User: Which surface does this antibody Fv cover on its target, a DUF2541 domain-containing protein from Vibrionaceae?

Target: MRVLLTFFVIALTFSQPAFAKGWEHLAERRVTYKEDTDRVNINWFNRDIHQIRLKSKQGIINMDSITLHFRDGSKQVTNDLGILLKGKTSRAINVPRHQSRNLRRVTFKYKSVGNQKTDIAGITKRGIVEIQAKRR

Starting Fv: VH: EVQLVESGAEVKKPGSSVKVSCKASGGTFSLYFISWVRQAPGQGLEWMGRILPILGFTRYAQKFQGRVTITADESTSTAYMELSSLRSEDTAVYYCARDNDDTPPSSLDYWGQGTTVTVSS VL: QSALTQPASVSGSLGQSVTISCTGTSSYDLDGYPVSWYQQHPGKAPNLMIYDDKRPSGVSNRFSGSKSGNTASLTISGLQAEDEADYYCSSEASSNRIVFGGGTKLTVL

Modelled complex:
């Protein structure tokens, strides 16, 4: 009886994330110095996505485009995203309200700023990018 | 820790050009955007453009496209803004600015002291 | 002709709270973009007060930022005389460009 009350109180103090409009981790990708296309598939547990963004955990990223792929076969392409600096987040990409449960894949066309010479010199590093999502 | 020191005030004639310098110290210069923002007397802040020194990557506000050139010298940790074909309405204080490690690149936490440019006949 | 719309002026009494708004246009939506707020006293460079919903080190917790859809807000509680200044919002436009609001003059009564 006393154990149940203690557990219930702890559970109440721990979890009220519904009011935090926080960004959730979807995936992490290592980015090469040459342009490459990466993908994140959206599973059943990540339904109802409102927004997607990238965060650079390491390196500087030259972003070309992000493509949202929907279950009905339609796509949404966002171009000309610019430079993502170390430790920064990209602008968010909105998922249309009528498509928020239909997102099946996100693809990213990007590269790390620098090359092997600047890497060895300690001037640049290969990118590590976190893909984040915000639910409705 | 990061400090931005700009060149001194200038008085210019219409039709000439001005080149303002911004020397950075106390951090990594080449891996951060340096922005230029101006403010005419009694007016608001106006973003002119920015450079990422490691790439020489520039972006300019459309209003200044064709008149502004932003450059950087990594060896001296100095950014430059050159504005050509000066007119009286270009009289303003010109700031350089950049973000810090913890802010978005649009969030300018470090500012130069400002360079007053006066354009008069 | 600013892409971000601010009221030209706001006022508040000592000890009260005031909110300054910053609204995007139909062609420039703030949803999904970080919004920053700057304080500027006469003759001085702007000072970053808020980025998104965070404060730089050394900025009083009387300053807070929020955003709902296309409108960002700066709230200043416990107004003090030194809060009298010009306030600007800014955000990132496309491809690493920056835009500023037109500015708001805060008068402390």
């Amino acid at each position: 009886m006393r154990v149940l009350l203690t557990f219930f109180v702890i559970a109440l103090t721990f979890s009220q994330p519904a009011f935090a409009k926080g960004w959730e981790h979807l995936a992490e990708r290592r980015v090469t110095y040459k342009e490459d296309t990466d993908r994140v598939n959206i599973n059943w547990f990540n339904r109802d996505i409102h927004q997607i963004r990238l965060k650079s955990k390491q390196g500087i990223i030259n972003m070309d485009s992000i493509t949202l792929h929907f279950r009905d076969g339609s796509k949404q392409v966002t171009n000309d995203l610019g430079i993502l600096l170390k430790g920064k987040t990209s602008r968010a990409i909105n998922v249309p309200r009528h498509q928020s449960r239909n997102l099946r894949r996100v693809t990213f066309k990007y590269k790390s700023v620098g090359n092997q010479k600047t890497d060895i010199a300690g001037i640049t590093k290969r990118g590590i990018v976190e893909i984040q999502a915000k639910r409705r | 820790e990061v400090q931005l020191v700009e060149s001194g005030a200038e008085v210019k004639k219409p039709g000439s050009s001005v080149k303002v310098s911004c020397k950075a110290s106390g951090g990594t210069f080449s891996l951060y955007f340096i922005s230029w923002v101006r403010q005419a007397p009694g007016q608001g802040l106006e973003w002119m453009g920015r450079i990422l020194p490691i790439l020489g990557f520039t972006r300019y506000a459309q209003k200044f496209q064709g008149r502004v050139t932003i450059t950087a010298d990594e060896s001296t940790s100095t950014a430059y803004m050159e504005l050509s074909s000066l007119r009286s309405e270009d009289t303003a204080v010109y700031y350089c600015a950049r973000d810090n490690d913890d802010t978005p690149p649009s969030s300018l936490d470090y500012w130069g002291q400002g360079t007053t440019v006066t354009v008069s006949s | 002709q600013s892409a971000l719309t601010q009221p030209a002026s706001v006022s508040g009494s000592l000890g009260q709270s005031v909110t300054i708004s910053c609204t995007g246009t139909s062609s420039y939506d703030l949803d999904g973009y970080p919004v920053s707020w700057y304080q500027q006293h006469p003759g001085k460079a702007p000072n970053l007060m808020i980025y998104d919903d965070k404060r730089p080190s050394g900025v009083s917790n009387r300053f807070s930022g929020s955003k709902s859809g296309n409108t960002a807000s700066l709230t200043i509680s416990g107004l003090q005389a030194e809060d009298e200044a010009d306030y600007y919002c800014s955000s990132e436009a496309s491809s690493n460009r920056i835009v500023f609001g037109g500015g708001t003059k805060l008068t402390v009564l």

Advisor: It mainly covers a long loop running from D80 to N94, which offers hydrophobic I83 and L85 and positively charged K86, K88 and R91. It also reaches I60 and V113. Target residues carry no prefix, while H: and L: mark the binder's heavy and light chains, each numbered sequentially. All structures and binding changes here are computed by a model that judges predicted interfaces, and none is measured.

User: What happens with H:L52F and H:T103L together?

Advisor: H:L52 in CDR-H2 rests against I83, and H:T103 in CDR-H3 has a backbone hydrogen bond with K88. The pair is predicted to be very harmful, so the start remains the parent sequence, the best so far on which each step builds. No reliable pose emerges, and neither substitution can be blamed alone.

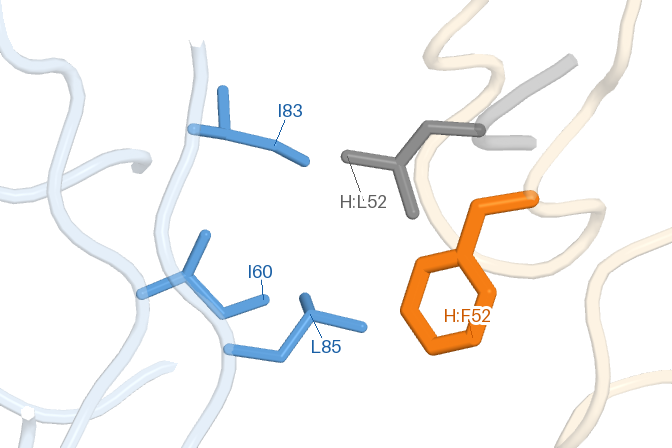
H:L52F is shown near I60, I83 and L85, with the old side chain gray, the new one orange and target residues blue. These views use one predicted model apiece and draw its polar contacts as dashes; the discussion ignores those that don't recur across predictions.

User: What about L:D31L with L:G32V?

Advisor: In CDR-L1, L:D31 grazes H50 and Q51, and L:G32 grazes Q51, R91 and A92. The modelled interface deteriorates sharply, and both substitutions are dropped. The binder has no convincing placement, perhaps because two hydrophobic side chains suit this largely polar patch poorly.

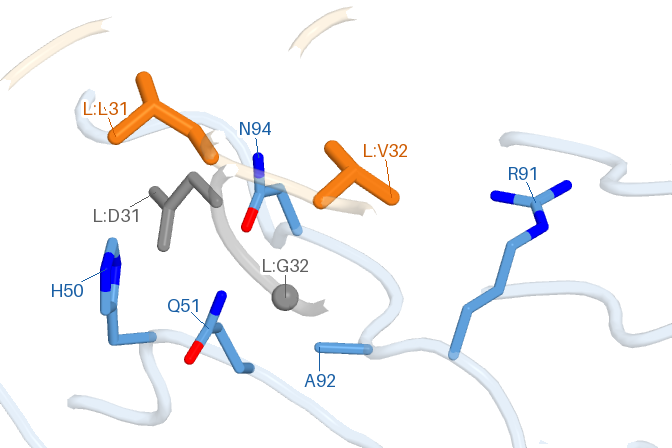
L:D31L and L:G32V appear with H50, Q51, R91, A92 and N94.

User: And H:F57T?

Advisor: H:F57 in CDR-H2 lies against I83. The modelled interface improves, and H:F57T enters the parent sequence. Threonine only brushes I83, while L:S95 trades its packing on D80 for a hydrogen bond between their backbones. Removing the bulky ring may let the binder settle better.

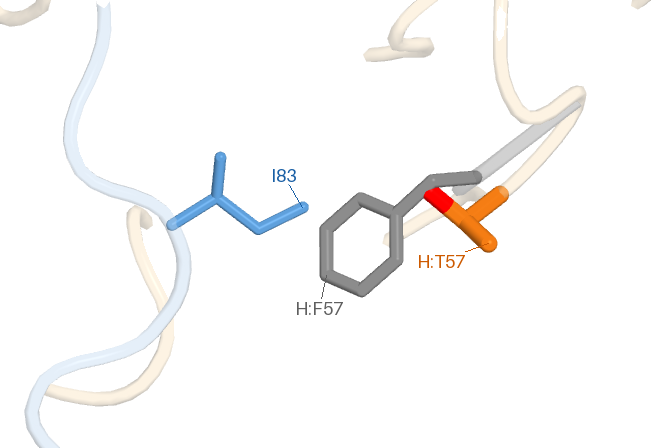
H:F57T is shown beside I83.

User: How do H:D99K and L:G32H fare?

Advisor: H:D99 in CDR-H3 forms a salt bridge with K88, and the L:G32 backbone now hydrogen bonds to that of A92. This step is predicted to be very harmful and is discarded. There is no dependable pose. Repulsion between the new lysine and K88 is plausible, though the histidine may contribute.

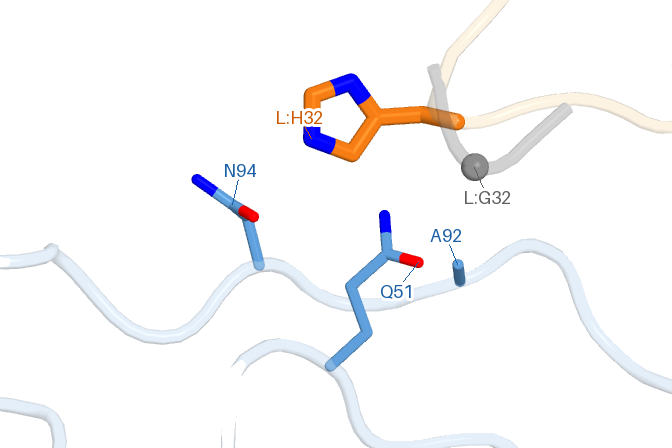
L:G32H is drawn with Q51, A92 and N94.

User: What does H:N100D do?

Advisor: H:N100 in CDR-H3 has a backbone hydrogen bond with K88. On this parent sequence the modelled interface deteriorates greatly, so asparagine stays. No trustworthy pose is available to explain why.

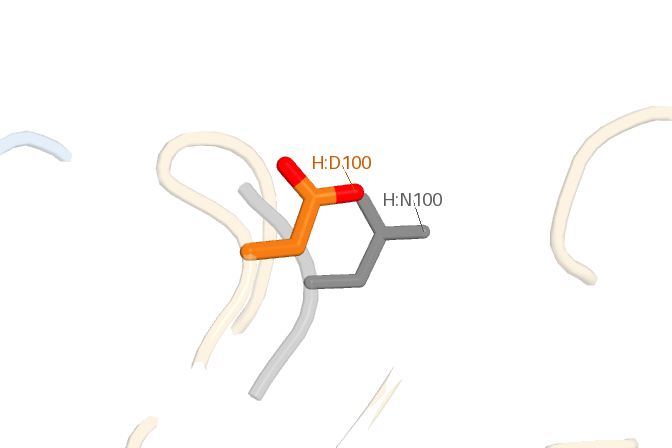
H:N100D is shown with no target residue close enough to draw.

User: And L:G32Q alone?

Advisor: The glycine has its backbone bond with A92. The substitution is predicted to be harmless but brings no clear gain, so it is not kept. Glutamine retains that bond, adds another to the A92 backbone and leans on N94. Gains elsewhere, including a salt bridge from H:R59 to D80, may be offset by lost hydrogen bonds to K88, R91 and D80.

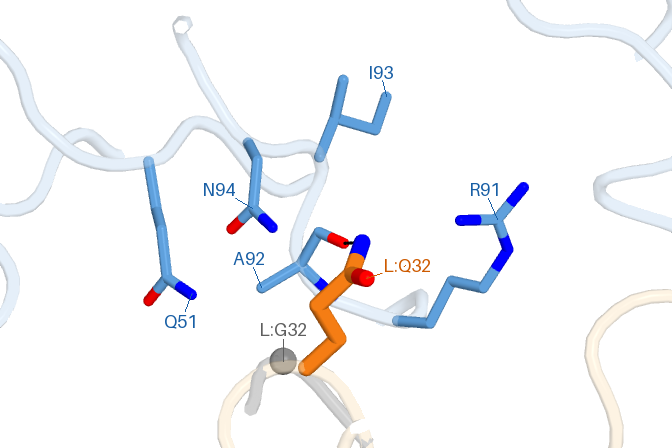
L:G32Q appears among Q51, R91, A92, I93 and N94.

User: What if H:D101W accompanies L:G32Q?

Advisor: H:D101 in CDR-H3 has a backbone hydrogen bond with K88, as L:G32 does with A92. The combination is predicted to be harmful and is set aside. Tryptophan rests on K86 without the K88 bond, glutamine contacts A92 and N94, and L:Y33 loses its hydrogen bond to R91. Since L:G32Q alone is neutral, the likely cost is replacing an acid with a large ring near two lysines.

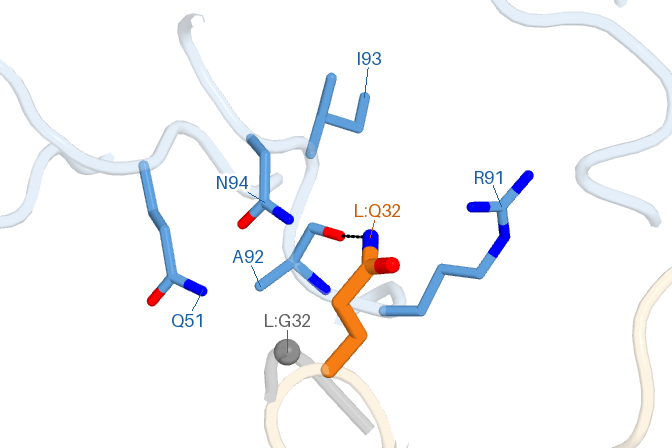
L:G32Q is shown with Q51 and the stretch from R91 to N94.

User: And L:G32Q with L:P34Q?

Advisor: L:G32 bonds to A92, while L:P34, also in CDR-L1, has no steady target contact. The pair is predicted to be helpful, and both join the parent sequence. L:Q32 again engages A92 and N94, L:Q34 hydrogen bonds to T89, and L:D29 bonds to N94, although the bond from L:Y33 to R91 goes. L:P34Q appears to make the difference, at least alongside L:Q32, perhaps through its polar reach or a freer backbone.

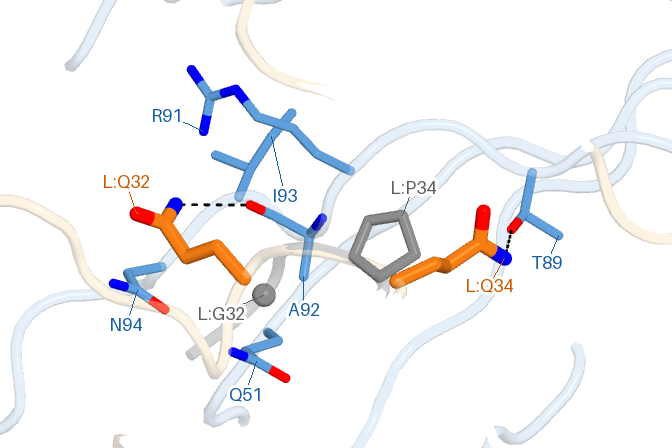
L:G32Q and L:P34Q are drawn with Q51, T89, R91, A92 and N94.

User: What comes of L:N96Y?

Advisor: L:N96 in CDR-L3 nestles against G82 and I83 and hydrogen bonds to the I83 backbone. The modelled interface deteriorates severely, so asparagine remains. No credible pose results, and tyrosine probably cannot reproduce the small amide's close fit.

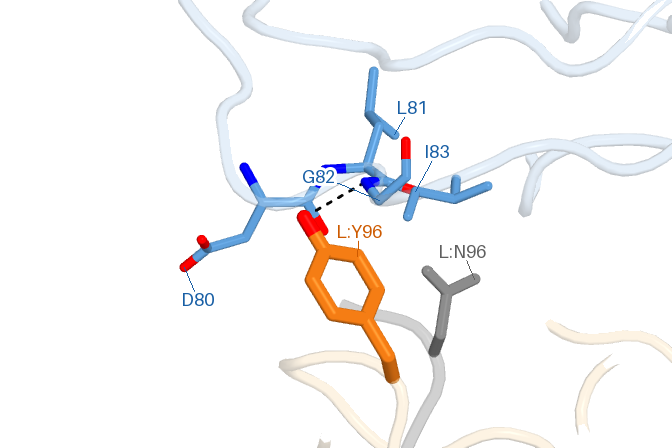
L:N96Y appears beside D80, L81, G82 and I83.

User: How about H:L52V?

Advisor: The leucine touches I83. Shortening it is predicted to be harmful, and the parent sequence stands. Valine makes no steady target contact, which suggests it is too short to reach this hydrophobic patch.

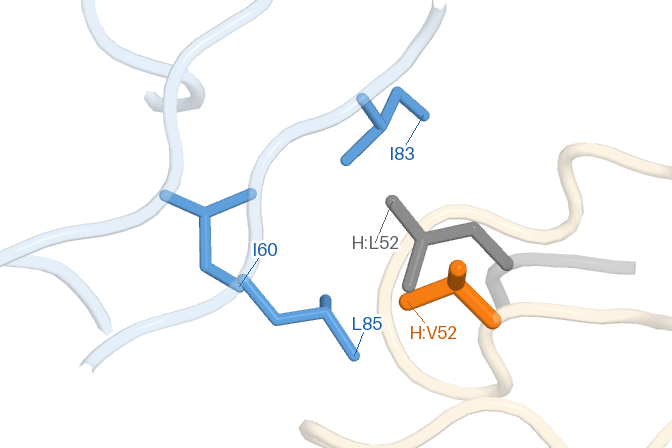
H:L52V is shown with I60, I83 and L85.

User: What does H:N100D do on the current parent sequence?

Advisor: H:N100 now only skims K88. Here the modelled interface improves, and the substitution is carried forward. H:D100 makes a backbone hydrogen bond with K88, and H:D101 gains a salt bridge to K86. Extra negative charge plausibly suits these lysines, but context matters: only L:G32Q and L:P34Q separate this step from the one where the same substitution is predicted to be very harmful.

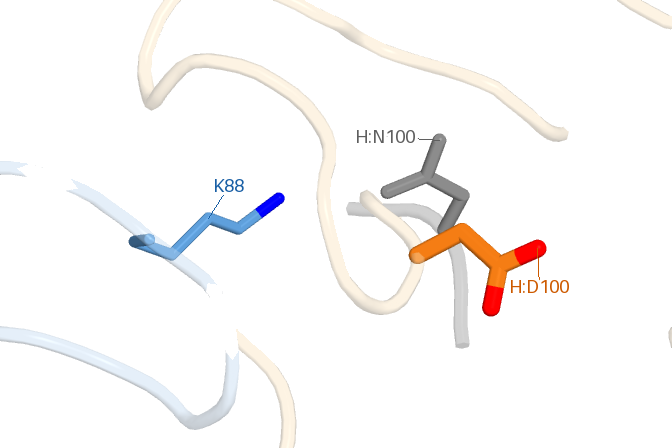
H:N100D is drawn next to K88.

User: And H:D102L?

Advisor: H:D102 in CDR-H3 has only glancing contact with K86 and G87. Leucine is predicted to be very harmful and is rejected. No reliable pose remains. The aspartate may support the loop's shape or complement the nearby positive charge.

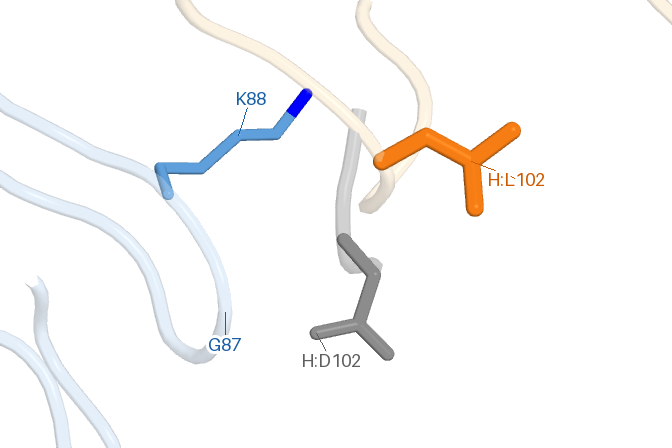
H:D102L appears with G87 and K88.

User: What about L:S95L?

Advisor: L:S95 in CDR-L3 bonds backbone to backbone with D80. The substitution is predicted to be harmless, with about the same result, so serine stays. Leucine keeps the bond and adds packing against D80. A main-chain contact probably makes this position more tolerant.

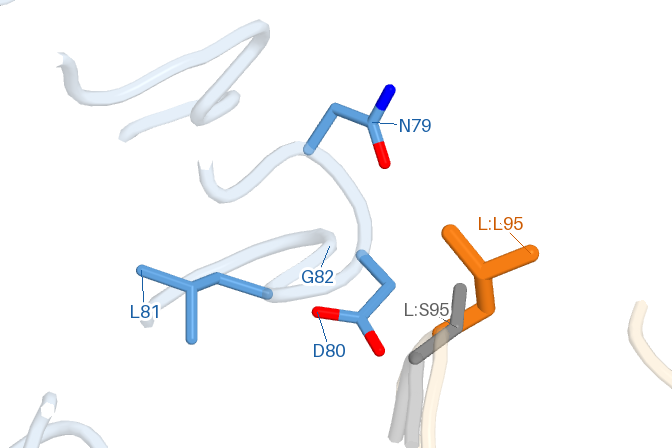
L:S95L is shown near N79, D80, L81 and G82.

User: How do H:P105Y and L:N96R fare together?

Advisor: H:P105 in CDR-H3 lightly touches K88 and T89, while L:N96 fits against G82 and I83. The modelled interface deteriorates, and neither is kept. Tyrosine gains a backbone bond with K88 and packs against T89, while arginine lies on D80 and L81 without the I83 bond. H:D99 also loses its packing on K88, and L:S95 its D80 bond. The losses may outweigh the gains, but the two substitutions' effects cannot be separated.

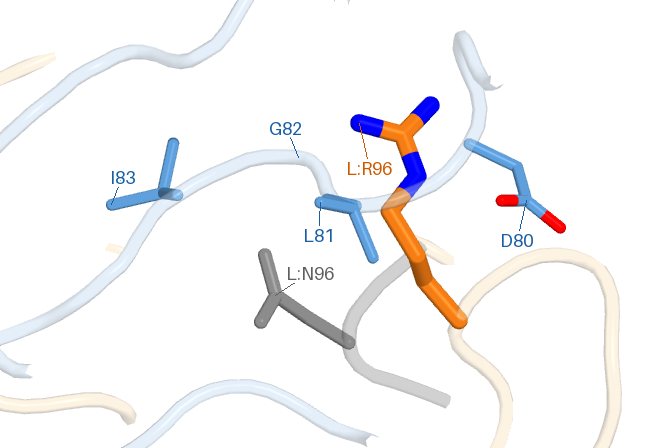
L:N96R is drawn with D80, L81, G82 and I83.

User: What happens with H:D102H?

Advisor: The aspartate sits at the fringe of K86 and G87. The modelled interface deteriorates sharply, so it is retained. Histidine contacts L85 and shares a backbone bond with K88, which does not explain the decline. As with leucine, losing the small acidic side chain may be the cost.

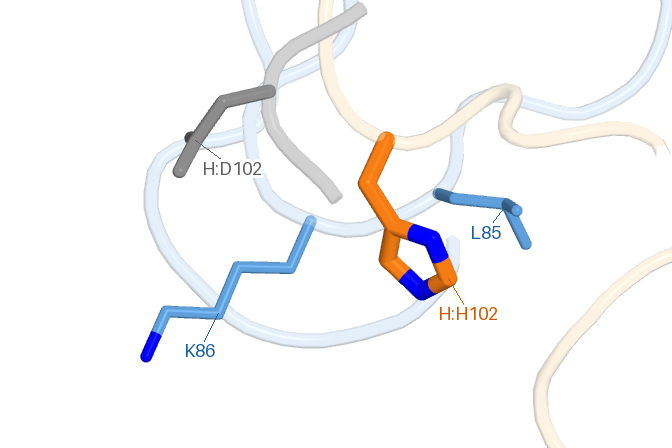
H:D102H appears with L85 and K86, with the old binder laid onto the new pose.

User: And H:T57V?

Advisor: H:T57 makes scant contact with I83. Valine is predicted to be helpful and enters the parent sequence. It packs against I83, although L:Q34 loses its bond to T89. Swapping a hydroxyl for a methyl probably provides hydrophobic contact without phenylalanine's bulk.

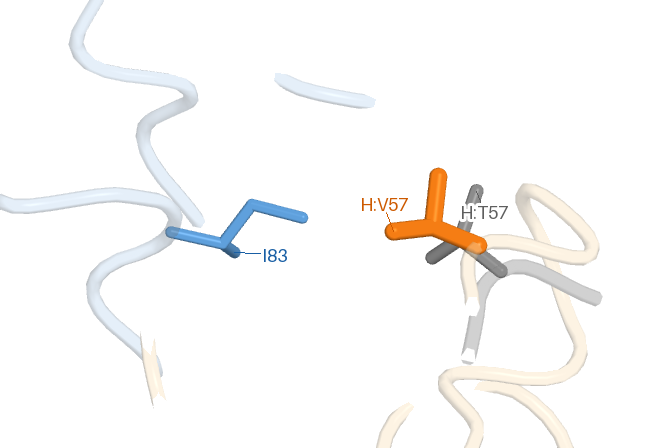
H:T57V is shown beside I83.

User: What does H:T103W do?

Advisor: H:T103 holds K88 with two hydrogen bonds, one involving backbone. Tryptophan is predicted to be very harmful and is not adopted. It finds no steady contact, and the H:D100 bond to K88 and the H:D101 salt bridge to K86 disappear. New contacts form elsewhere with G87, K88 and T89, suggesting that the large ring forces a less favorable arrangement.

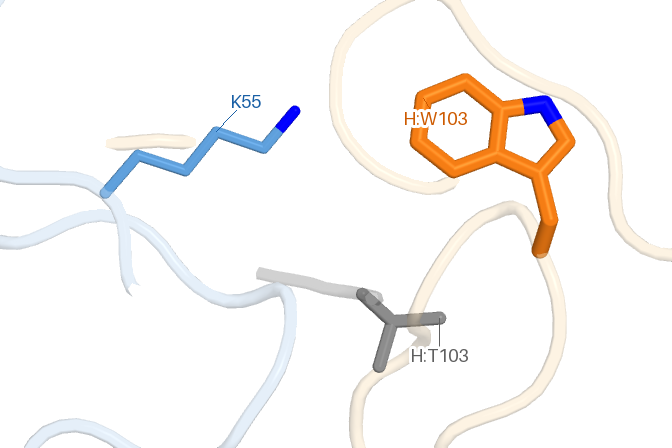
H:T103W appears with K55, with the old binder laid onto the new pose.

User: Which design ranks best overall?

Advisor: It carries H:F57V, H:N100D, L:G32Q and L:P34Q. Its interface is modelled with confidence and improves greatly on the start.

Final Fv: VH: EVQLVESGAEVKKPGSSVKVSCKASGGTFSLYFISWVRQAPGQGLEWMGRILPILGVTRYAQKFQGRVTITADESTSTAYMELSSLRSEDTAVYYCARDDDDTPPSSLDYWGQGTTVTVSS VL: QSALTQPASVSGSLGQSVTISCTGTSSYDLDQYQVSWYQQHPGKAPNLMIYDDKRPSGVSNRFSGSKSGNTASLTISGLQAEDEADYYCSSEASSNRIVFGGGTKLTVL

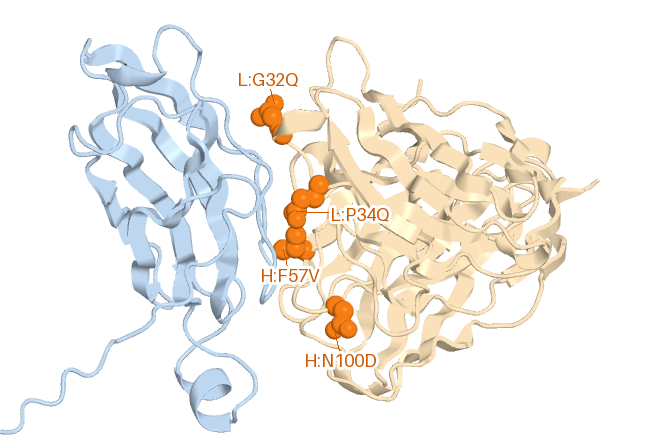
The whole final complex shows the target in pale blue and the binder in pale orange, with side chains that differ from the start as orange spheres.

User: What does this target want from a binder?

Advisor: The predictions favor well-sized hydrophobic side chains from the heavy chain: H:F33 and H:L52 over I83 and L85, compact H:V57 on I83, H:L31 on I60, and H:I54 and H:L55 on V113. Of these, only H:52 and H:57 are varied here. Around K86 and K88 they favor an acidic CDR-H3, with aspartates from H:99 to H:102 followed by small, polar H:T103, though H:D100 is favored only with the two CDR-L1 glutamines present. In the light chain they favor amides: L:Q32 at A92 and N94, paired with L:Q34, and L:N96 at the I83 backbone.

They argue against shortening H:L52, replacing H:D102, or placing large aromatic rings at H:57, H:101, H:103 or L:96. A positive charge at H:99 and hydrophobic residues at L:31 and L:32 also look risky, although that evidence comes only from paired substitutions.